A nanobody against a Carnobacterium helix-turn-helix regulator

The target was a helix-turn-helix transcriptional regulator from Carnobacterium, or possibly one domain of it. The starting nanobody sat mainly along a helix near the target's C terminus, on a hydrophobic face leading into an acidic tail. All structures and effects on binding here came from computation, not experiment.

Target sequence: MTTFDRIKKLADEHKISIAELERKLEFGNGIIRRWDKQNPASDKIVKVANFFDVTTDYLLGREADNKELTENDLSVLFRLNTDGLSEDKKKKVKEEMTRFMKYVIEDLKDDD

Starting nanobody: EVQLVESGGGLVQAGGSLRLSCVASGITVRGRYLAWYRQPPGNERDWVATITRKSTHYADSVKGRFTVSRDNAKNTLYLQMNSLEPEDTATYYCWDLATWIWGQGTLVTVSS

Predicted starting complex, target first:
């Protein structure tokens, strides 16, 4: 994903267009679109980060993207992080993962 | 390179308040499933609170007294703890579900 792609995703979540974002931040037309191919100016990327309440590292792709979790993702995380634990400890971790799955389901229901 | 760093622990009298911070790097806190856990001296680590994309959830023992929140601009997760009781004495840890990364912890001691 490019810096432009990340900003487009945030703009869509906030229900504004890139053009509206550029106007709100007093940018010239098409400035943000260049960031699919060019590094942003430091002052401009900071303004976008502040507007969306994220870090500049996130916009630049230096942080891991947020990922929707699936049941399969949780199963993989369980195996990777419980290898070598006793069965009693594995049971406890499984209970914790069940709690988080419940919350994921609650979020998805609220999206409807 | 994902890192979570807790701070804000200390000694407080029963009935008092503290706010814990967990500063993230290598991930953005925006929209992530993040949690606070605590480990009382000599006991197992217990779940305290979870923040999701849309909601917050609390263990029964802290519901109404503790509030989890995030500040996306500072890339920080908070735990506001009010009406503290001696049984709240523990090392408090923040945790990221997707990466399974724990912070190092911050000690809270509540005196009677």
């Amino acid at each position: 994903m490019t810096t432009f792609d990340r900003i487009k995703k945030l703009a869509d979540e906030h229900k504004i267009s890139i053009a509206e974002l550029e106007r709100k931040l007093e940018f010239g037309n098409g400035i943000i679109r260049r960031w699919d191919k060019q590094n942003p100016a430091s002052d401009k990327i900071v303004k976008v980060a502040n507007f969306f309440d994220v870090t500049t590292d996130y916009l630049l792709g230096r942080e891991a993207d947020n990922k929707e979790l699936t049941e399969n993702d949780l199963s993989v995380l369980f195996r990777l992080n419980t290898d070598g634990l006793s069965e009693d400890k594995k049971k406890k971790v499984k209970e914790e993962m069940t709690r988080f799955m419940k919350y994921v389901i609650e979020d998805l229901k609220d999206d409807d | 390179e994902v890192q979570l760093v807790e701070s804000g622990g200390g000694l407080v009298q029963a009935g008092g308040s503290l706010r814990l911070s967990c500063v993230a790097s290598g991930i953005t806190v925006r929209g992530r499933y993040l949690a606070w856990y605590r480990q009382p001296p000599g006991n197992e680590r217990d779940w305290v609170a979870t923040i999701t994309r849309k909601s917050t959830h609390y263990a029964d023992s802290v519901k109404g007294r503790f509030t989890v929140s995030r500040d996306n601009a500072k890339n920080t997760l908070y735990l506001q703890m009010n009406s503290l009781e001696p049984e709240d004495t523990a090392t408090y840890y923040c945790w990221d579900l997707a990466t399974w990364i724990w912070g190092q912890g911050t000690l809270v001691t509540v005196s009677s």

Numbering runs sequentially along each chain and follows no antibody scheme. Each trial mutated the incumbent, the best binder so far, and was judged against it.

Trial 1 was R30D+W100F. The backbone of binder Arg30, in CDR1, hydrogen-bonded to target Asn66, while Trp100, in CDR3, lay against target Leu77, Asn81, Val93 and Met97. The variant was predicted to be a weaker binder than the incumbent. It could not be placed reliably, though a smaller ring might cover that mostly greasy patch less well.

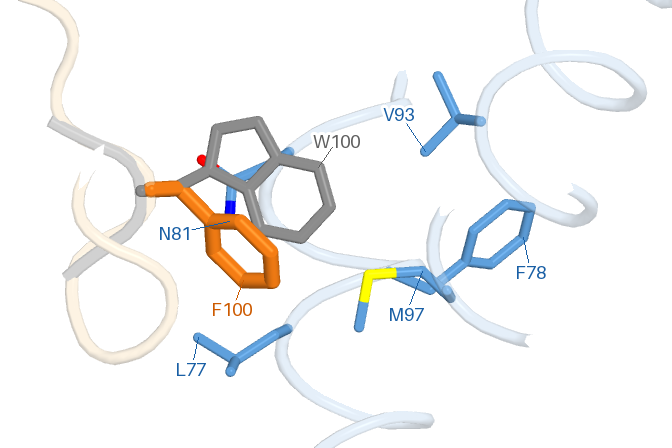
W100F laid onto the earlier pose near target Leu77, Asn81, Val93 and Met97, with the old side chain gray, the new one orange and target residues blue. Dashes in these pictures mark polar contacts in a single prediction; the text follows the consensus of the predictions, so the two can differ.

Trial 2, R30S+A98S+W100F, changed the same positions plus CDR3 Ala98, which only grazed target Leu69 and Leu77. The modelled complex was likely looser than the incumbent's. With no dependable pose, the shared W100F was a suspect, but binder Arg30 had gone both times too.

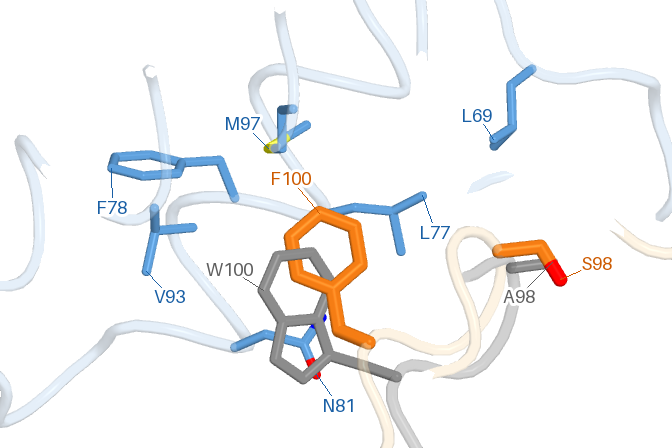
W100F and A98S near target Leu69, Leu77, Asn81 and Met97.

Trial 3, K54N+W100L, paired another replacement of binder Trp100 with one at CDR2 Lys54, which rested on target Asp107 and formed salt bridges to Asp110 and Asp111. The prediction was that this variant may well bind less tightly. Its placement was uncertain; losing both a complementary charge and a broad ring could account for the drop.

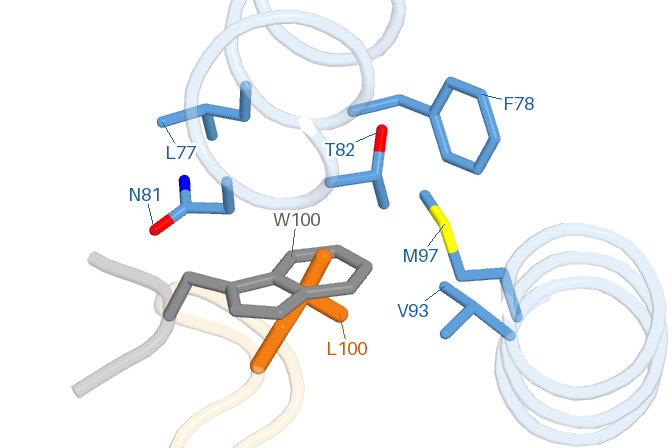
W100L near target Leu77, Asn81, Val93 and Met97.

Trial 4 was R30K+Y33F+K54R. Besides binder Arg30 and Lys54, it altered CDR1 Tyr33, which packed against target Tyr103 and Val104 and hydrogen-bonded to Asp107. With these mutations in place, predicted binding was weaker. Both positive charges were conserved, and no trustworthy structure emerged to explain the loss.

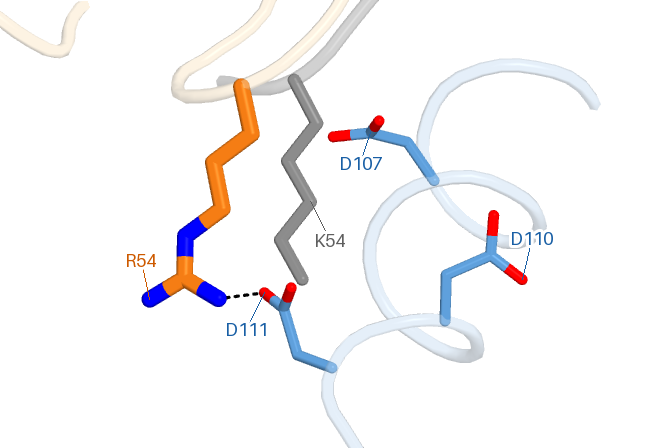
K54R near target Asp107, Asp110 and Asp111.

Trial 5 was G26M+G31W+T52F+K54Y. In CDR1, Gly26 brushed target Glu63 and Ala64, and Gly31 brushed Asn66. In CDR2, Thr52 touched target Tyr103 and hydrogen-bonded to Asp107, near Lys54's salt bridges. The computed affinity trailed the incumbent's. The pose was unresolved, but bulky, uncharged side chains seemed a poor match for the acidic tail.

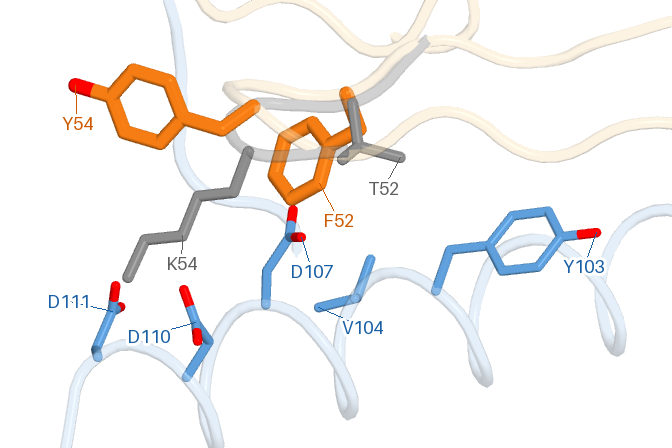
K54Y and T52F laid onto the earlier pose near target Tyr103, Asp107, Asp110 and Asp111.

Trial 6 was T28K+R30S+L97W. Binder Thr28 leaned on target Tyr58, close to Arg30 in CDR1, and CDR3 Leu97 nestled among target Leu69, Leu74, Met97 and Phe100. The combination was predicted to reduce affinity. Tryptophan may have been too large for that hollow, though there was no firm model to check.

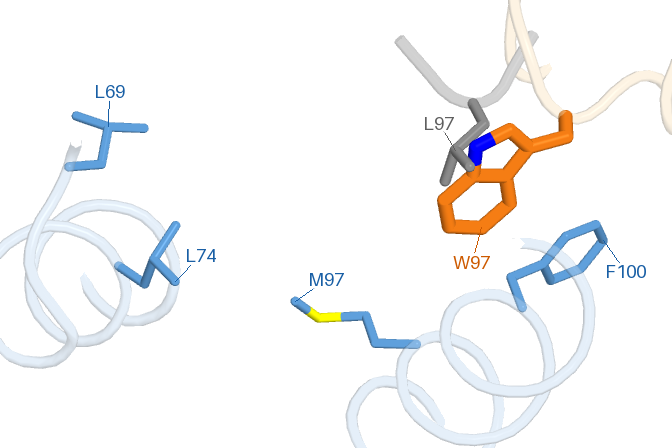
L97W near target Leu69, Leu74, Met97 and Phe100.

Trial 7, T52Q+L97I, changed the binder threonine bonded to target Asp107 and the leucine in the hollow. Set against the incumbent, it was a weaker binder in the prediction. No convincing pose resulted. Glutamine's extra length or isoleucine's branching near the backbone could each have spoiled a close fit.

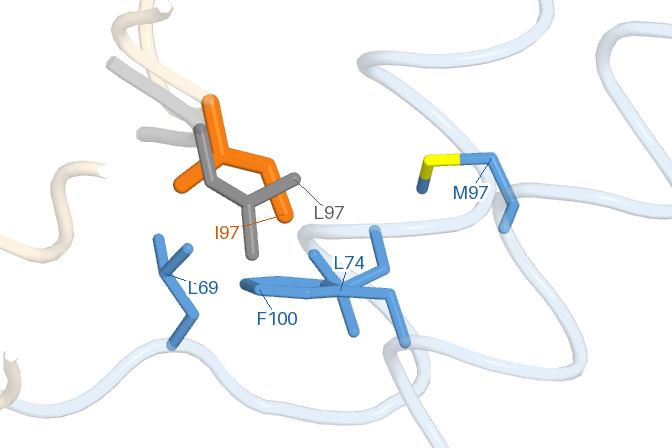
L97I near target Leu69, Leu74, Met97 and Phe100.

Trial 8 was I27F+T52G. CDR1 Ile27 scarcely reached target Glu63 and Ala64, whereas binder Thr52 engaged target Tyr103 and Asp107. The complex was computed to be likely looser. Its geometry remained in doubt, but glycine cannot supply threonine's hydroxyl, which may have mattered.

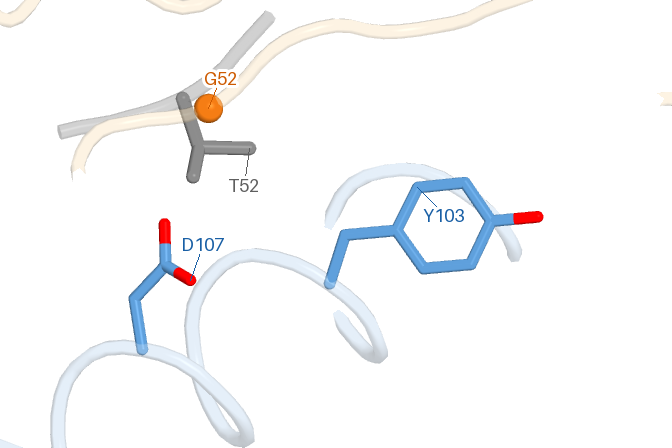
T52G near target Tyr103 and Asp107.

Trial 9, G26V+K54D+L97F+W100R, altered the binder's peripheral Gly26, its salt-bridging Lys54 and the CDR3 packing residues Leu97 and Trp100. By prediction, this variant may well bind far less tightly. It found no secure placement. An aspartate facing the target's aspartates and a charge on the greasy patch were both plausible culprits.

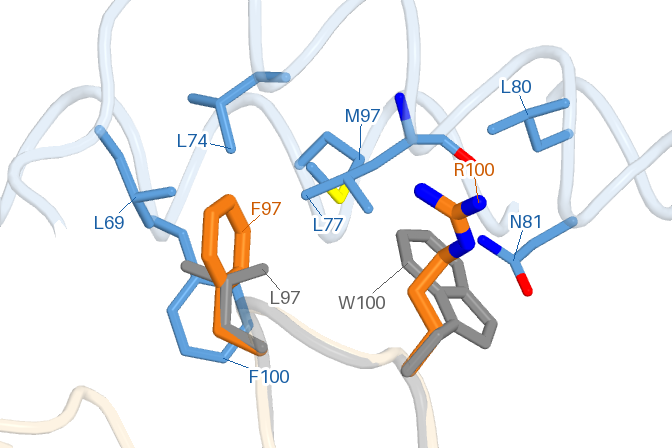
L97F and W100R laid onto the earlier pose near target Leu69, Leu74, Leu77, Met97 and Phe100.

Trial 10, Y33F+W100F, trimmed the binder tyrosine bonded to target Asp107 and the tryptophan lying on target Val93 and Met97. Modelled binding was weaker than for the incumbent. Without a reliable pose the two effects could not be separated, although W100F had now disappointed even with binder Arg30 intact.

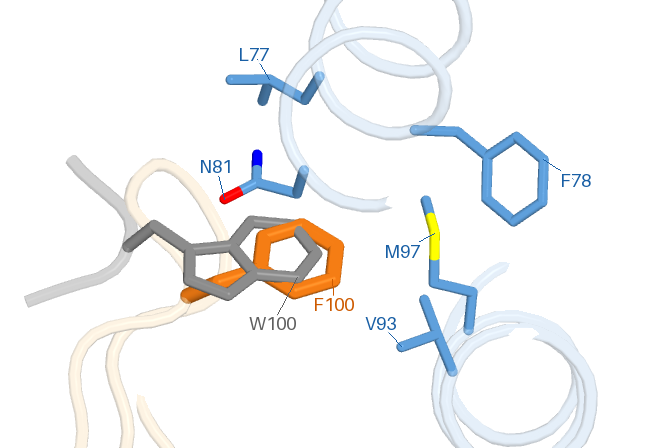
W100F near target Leu77, Asn81, Val93 and Met97.

Trial 11 was R30D+Y33V+S55L+W100K. It revisited binder Arg30, Tyr33 and Trp100, with their contacts from target Asn66 to Asp107, and added CDR2 Ser55, which only skimmed Asp107. The predicted affinity fell far short of the incumbent's. The pose was again unsettled; stripping away two aromatic rings and putting lysine on a hydrophobic surface probably contributed.

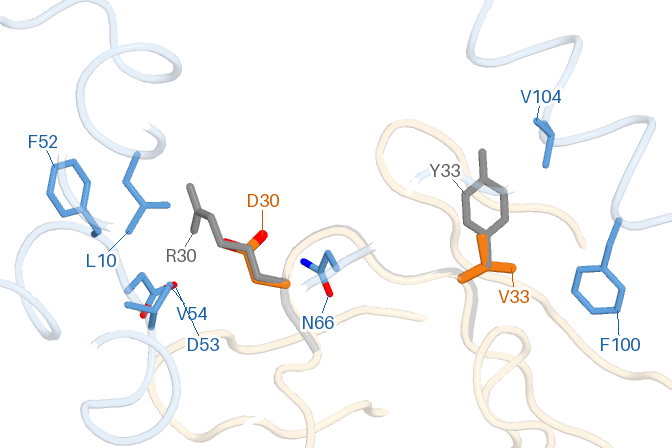
Y33V and R30D laid onto the earlier pose near target Asp53, Asn66, Phe100 and Val104.

Trial 12 was G26S+R53L. Binder Gly26 made little contact, but CDR2 Arg53 held target Asp107 through packing and a backbone hydrogen bond, and formed a salt bridge to Asp111. The pair was predicted to reduce affinity. No clear pose was obtained, though leucine's inability to pair with a carboxylate offered a likely reason. The starting design remained the incumbent.

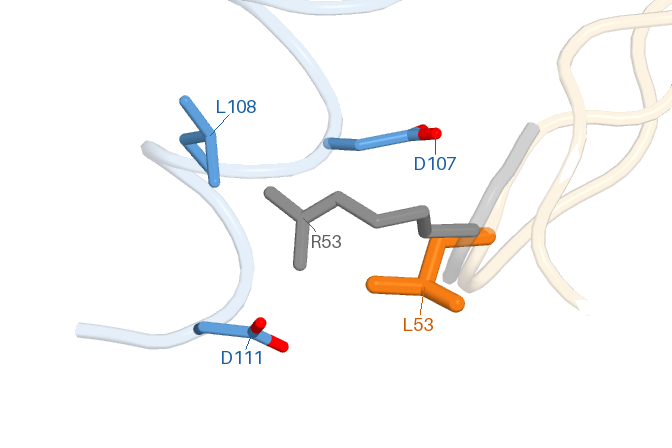
R53L near target Asp107, Leu108 and Asp111.

Trial 13 was G31R+Y33F. Binder Gly31 lay at the fringe by target Asn66, and Tyr33 met target Tyr103, Val104 and Asp107. The variant was predicted to be a stronger binder and became the incumbent. Phe33 gave up the hydrogen bond but packed against target Leu69, Val104, Asp107 and Leu108, a largely nonpolar setting that may suit a ring without a hydroxyl. Binder Arg31 still hardly touched target Asn66. Since Y33F had also appeared in unsuccessful combinations, neither mutation could take sole credit.

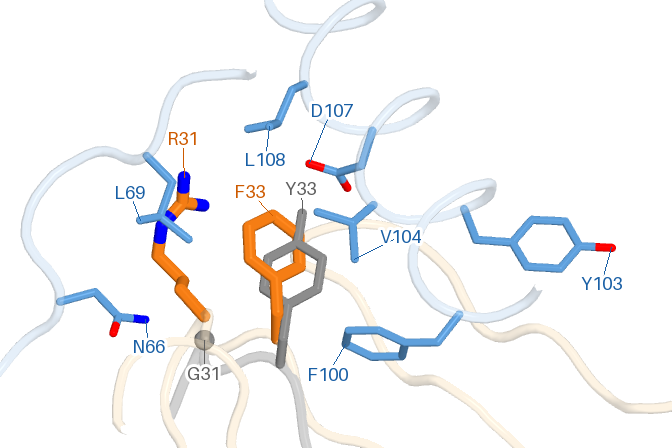
Y33F and G31R near target Asn66, Leu69, Val104, Asp107 and Leu108.

Trial 14 was T28L+S55R+L97F+A98R. In the incumbent, Thr28 touched target Tyr58 and Asp65 and bonded backbone to backbone with Ala64. Binder Leu97 sat among target Leu69, Leu74, Leu77, Phe100, Met101 and Val104, while Ser55 and Ala98 made little or no contact. The modelled complex was likely far tighter, and all these mutations were carried forward.

The pose shifted. Binder Leu28 now packed on target His14, Phe51 and Phe52, with a backbone hydrogen bond to Phe51, and binder Phe97 fitted against target Leu74, Phe78, Phe100 and Met101. Binder Arg98 formed a salt bridge to target Asp53 and hydrogen bonds to Asn50 and the backbones of Ala49 and Val54. Binder Arg55 paired with target Asp110, and Arg31 with Glu68. The gain probably came from putting idle positions to work on acidic residues while seating hydrophobic side chains among aromatic ones.

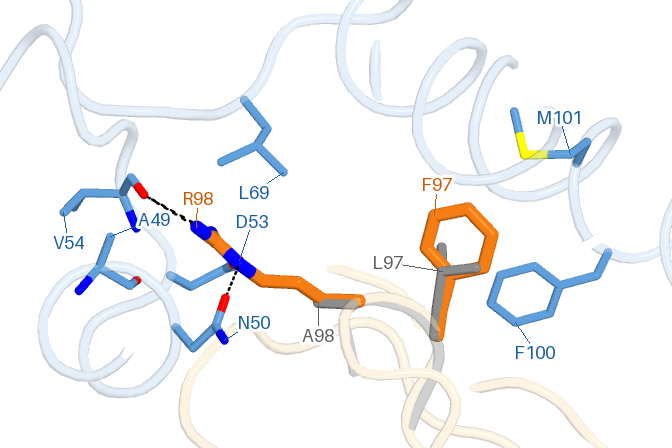
L97F and A98R, with the old binder laid onto the new pose, near target Ala49, Asn50, Asp53, Val54, Phe100 and Met101.

Trial 15 was R30F+R98F. Binder Arg30 now just grazed target His14, while Arg98 made the polar network around target Asn50 and Asp53. The computation suggested that this variant may well bind far less tightly than the incumbent. It had no credible pose. Phenylalanine offers neither charge nor side-chain hydrogen bonds, making position 98 the likelier cause.

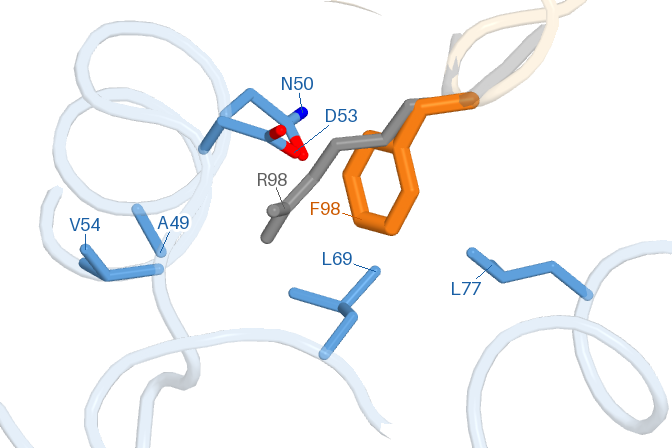
R98F laid onto the earlier pose near target Ala49, Asn50, Asp53 and Val54.

Trial 16 was F33W+T50N+F97L+R98Q. Binder Phe33 touched target Leu74, Val104 and Leu108, CDR2 Thr50 touched target Phe100, Phe97 filled the hydrophobic hollow, and Arg98 held target Asp53 and its neighbors. With these mutations in place, predicted binding was far weaker. The pose moved, and binder Leu28 left target His14 and Phe51. Binder Gln98 kept only target Leu69, Leu97 no longer reached target Phe78 or Met101, and Trp33 missed target Leu108. Binder Asn50 added a contact with target Tyr103, but that apparently could not offset the lost polar network and packing.

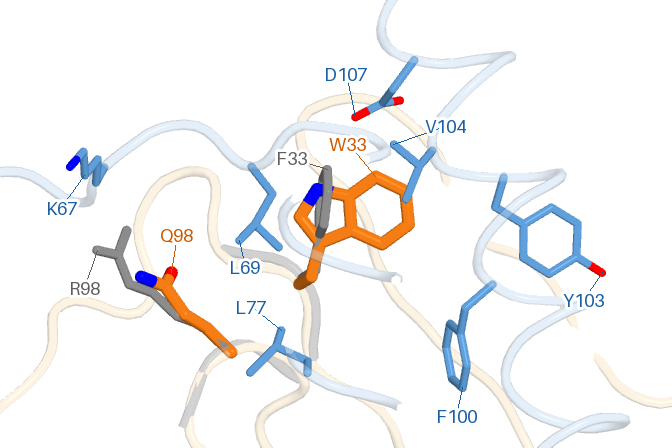
R98Q and F33W, with the old binder laid onto the new pose, near target Leu69, Tyr103, Val104 and Asp107.

Trial 17 was L28T+V29I+R55G+W100F. Binder Leu28 sat on target His14, Phe51 and Phe52, Val29 had no lasting contact, Arg55 paired with target Asp110, and Trp100 covered target Phe78, Asn81, Thr82 and Met97. The computed affinity trailed the incumbent's by a wide margin. Binder Thr28 kept the same partners and Ile29 stayed idle, but Gly55 lost the salt bridge and Phe100 lost target Met97. Those losses were the likeliest explanation, along with the loss of binder Arg53's backbone bond to target Asp107.

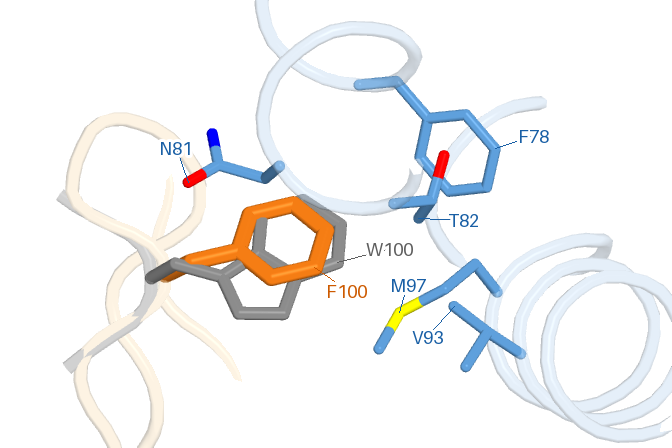
W100F near target Phe78, Asn81, Thr82, Val93 and Met97.

Trial 18 was V29L+H57S+T99N. Binder Val29 had no consistent partner, CDR2 His57 rested on target Tyr103, and CDR3 Thr99 on target Asn50. The combination was predicted to enhance affinity and became the incumbent. Binder Asn99 now hydrogen-bonded to target Asn50, Ser57 still touched target Tyr103, and Leu29 remained out of contact. Framework Arg45 also gained a salt bridge to target Glu96. The added polar contacts may explain the gain, though no mutation was isolated.

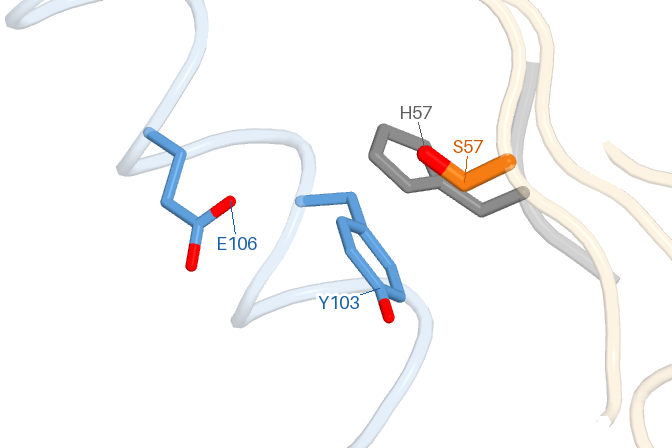
H57S near target Tyr103 and Glu106.

That variant was the best overall, with a confidently modelled interface and far stronger predicted binding than the start. It carried T28L+V29L+G31R+Y33F+S55R+H57S+L97F+A98R+T99N.

Final nanobody: EVQLVESGGGLVQAGGSLRLSCVASGILLRRRFLAWYRQPPGNERDWVATITRKRTSYADSVKGRFTVSRDNAKNTLYLQMNSLEPEDTATYYCWDFRNWIWGQGTLVTVSS

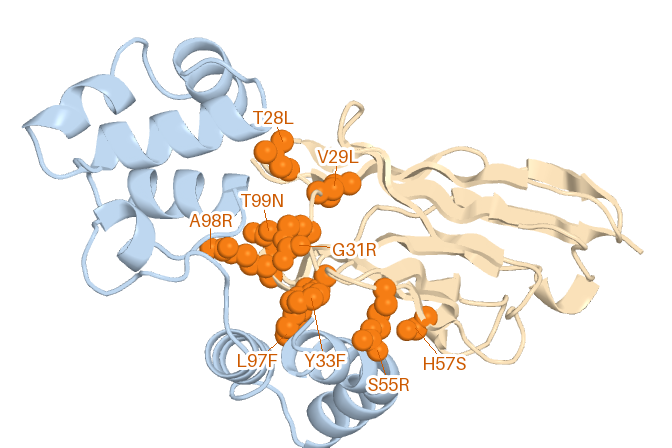
The whole final complex, with the target pale blue, the binder pale orange and side chains that differ from the start as orange spheres.

Although mutations were only ever tried in groups, the predictions favored an aromatic core ringed by positive charge. The core used binder Phe33 against target Leu74, Val104 and Leu108, Phe97 against target Phe78, Phe100 and Met101, and Trp100 against target Phe78 and Val93. Framework Tyr37 and Trp47 lay along the target helix, and binder Leu28 reached target Phe51 and Phe52. Around the edge, the models favored arginine at binder position 98 for target Asp53 and nearby backbone, arginines at 31 and 53 for target Glu68, and basic residues at 54 and 55 for the acidic tail. A small hydrogen-bonding side chain suited binder position 52, facing target Asp107, as asparagine suited 99, facing target Asn50. The predictions argued against shrinking or charging binder Trp100, replacing Thr52 or Arg98, enlarging positions 33 or 97 to tryptophan, and removing or reversing the positive charges in CDR2.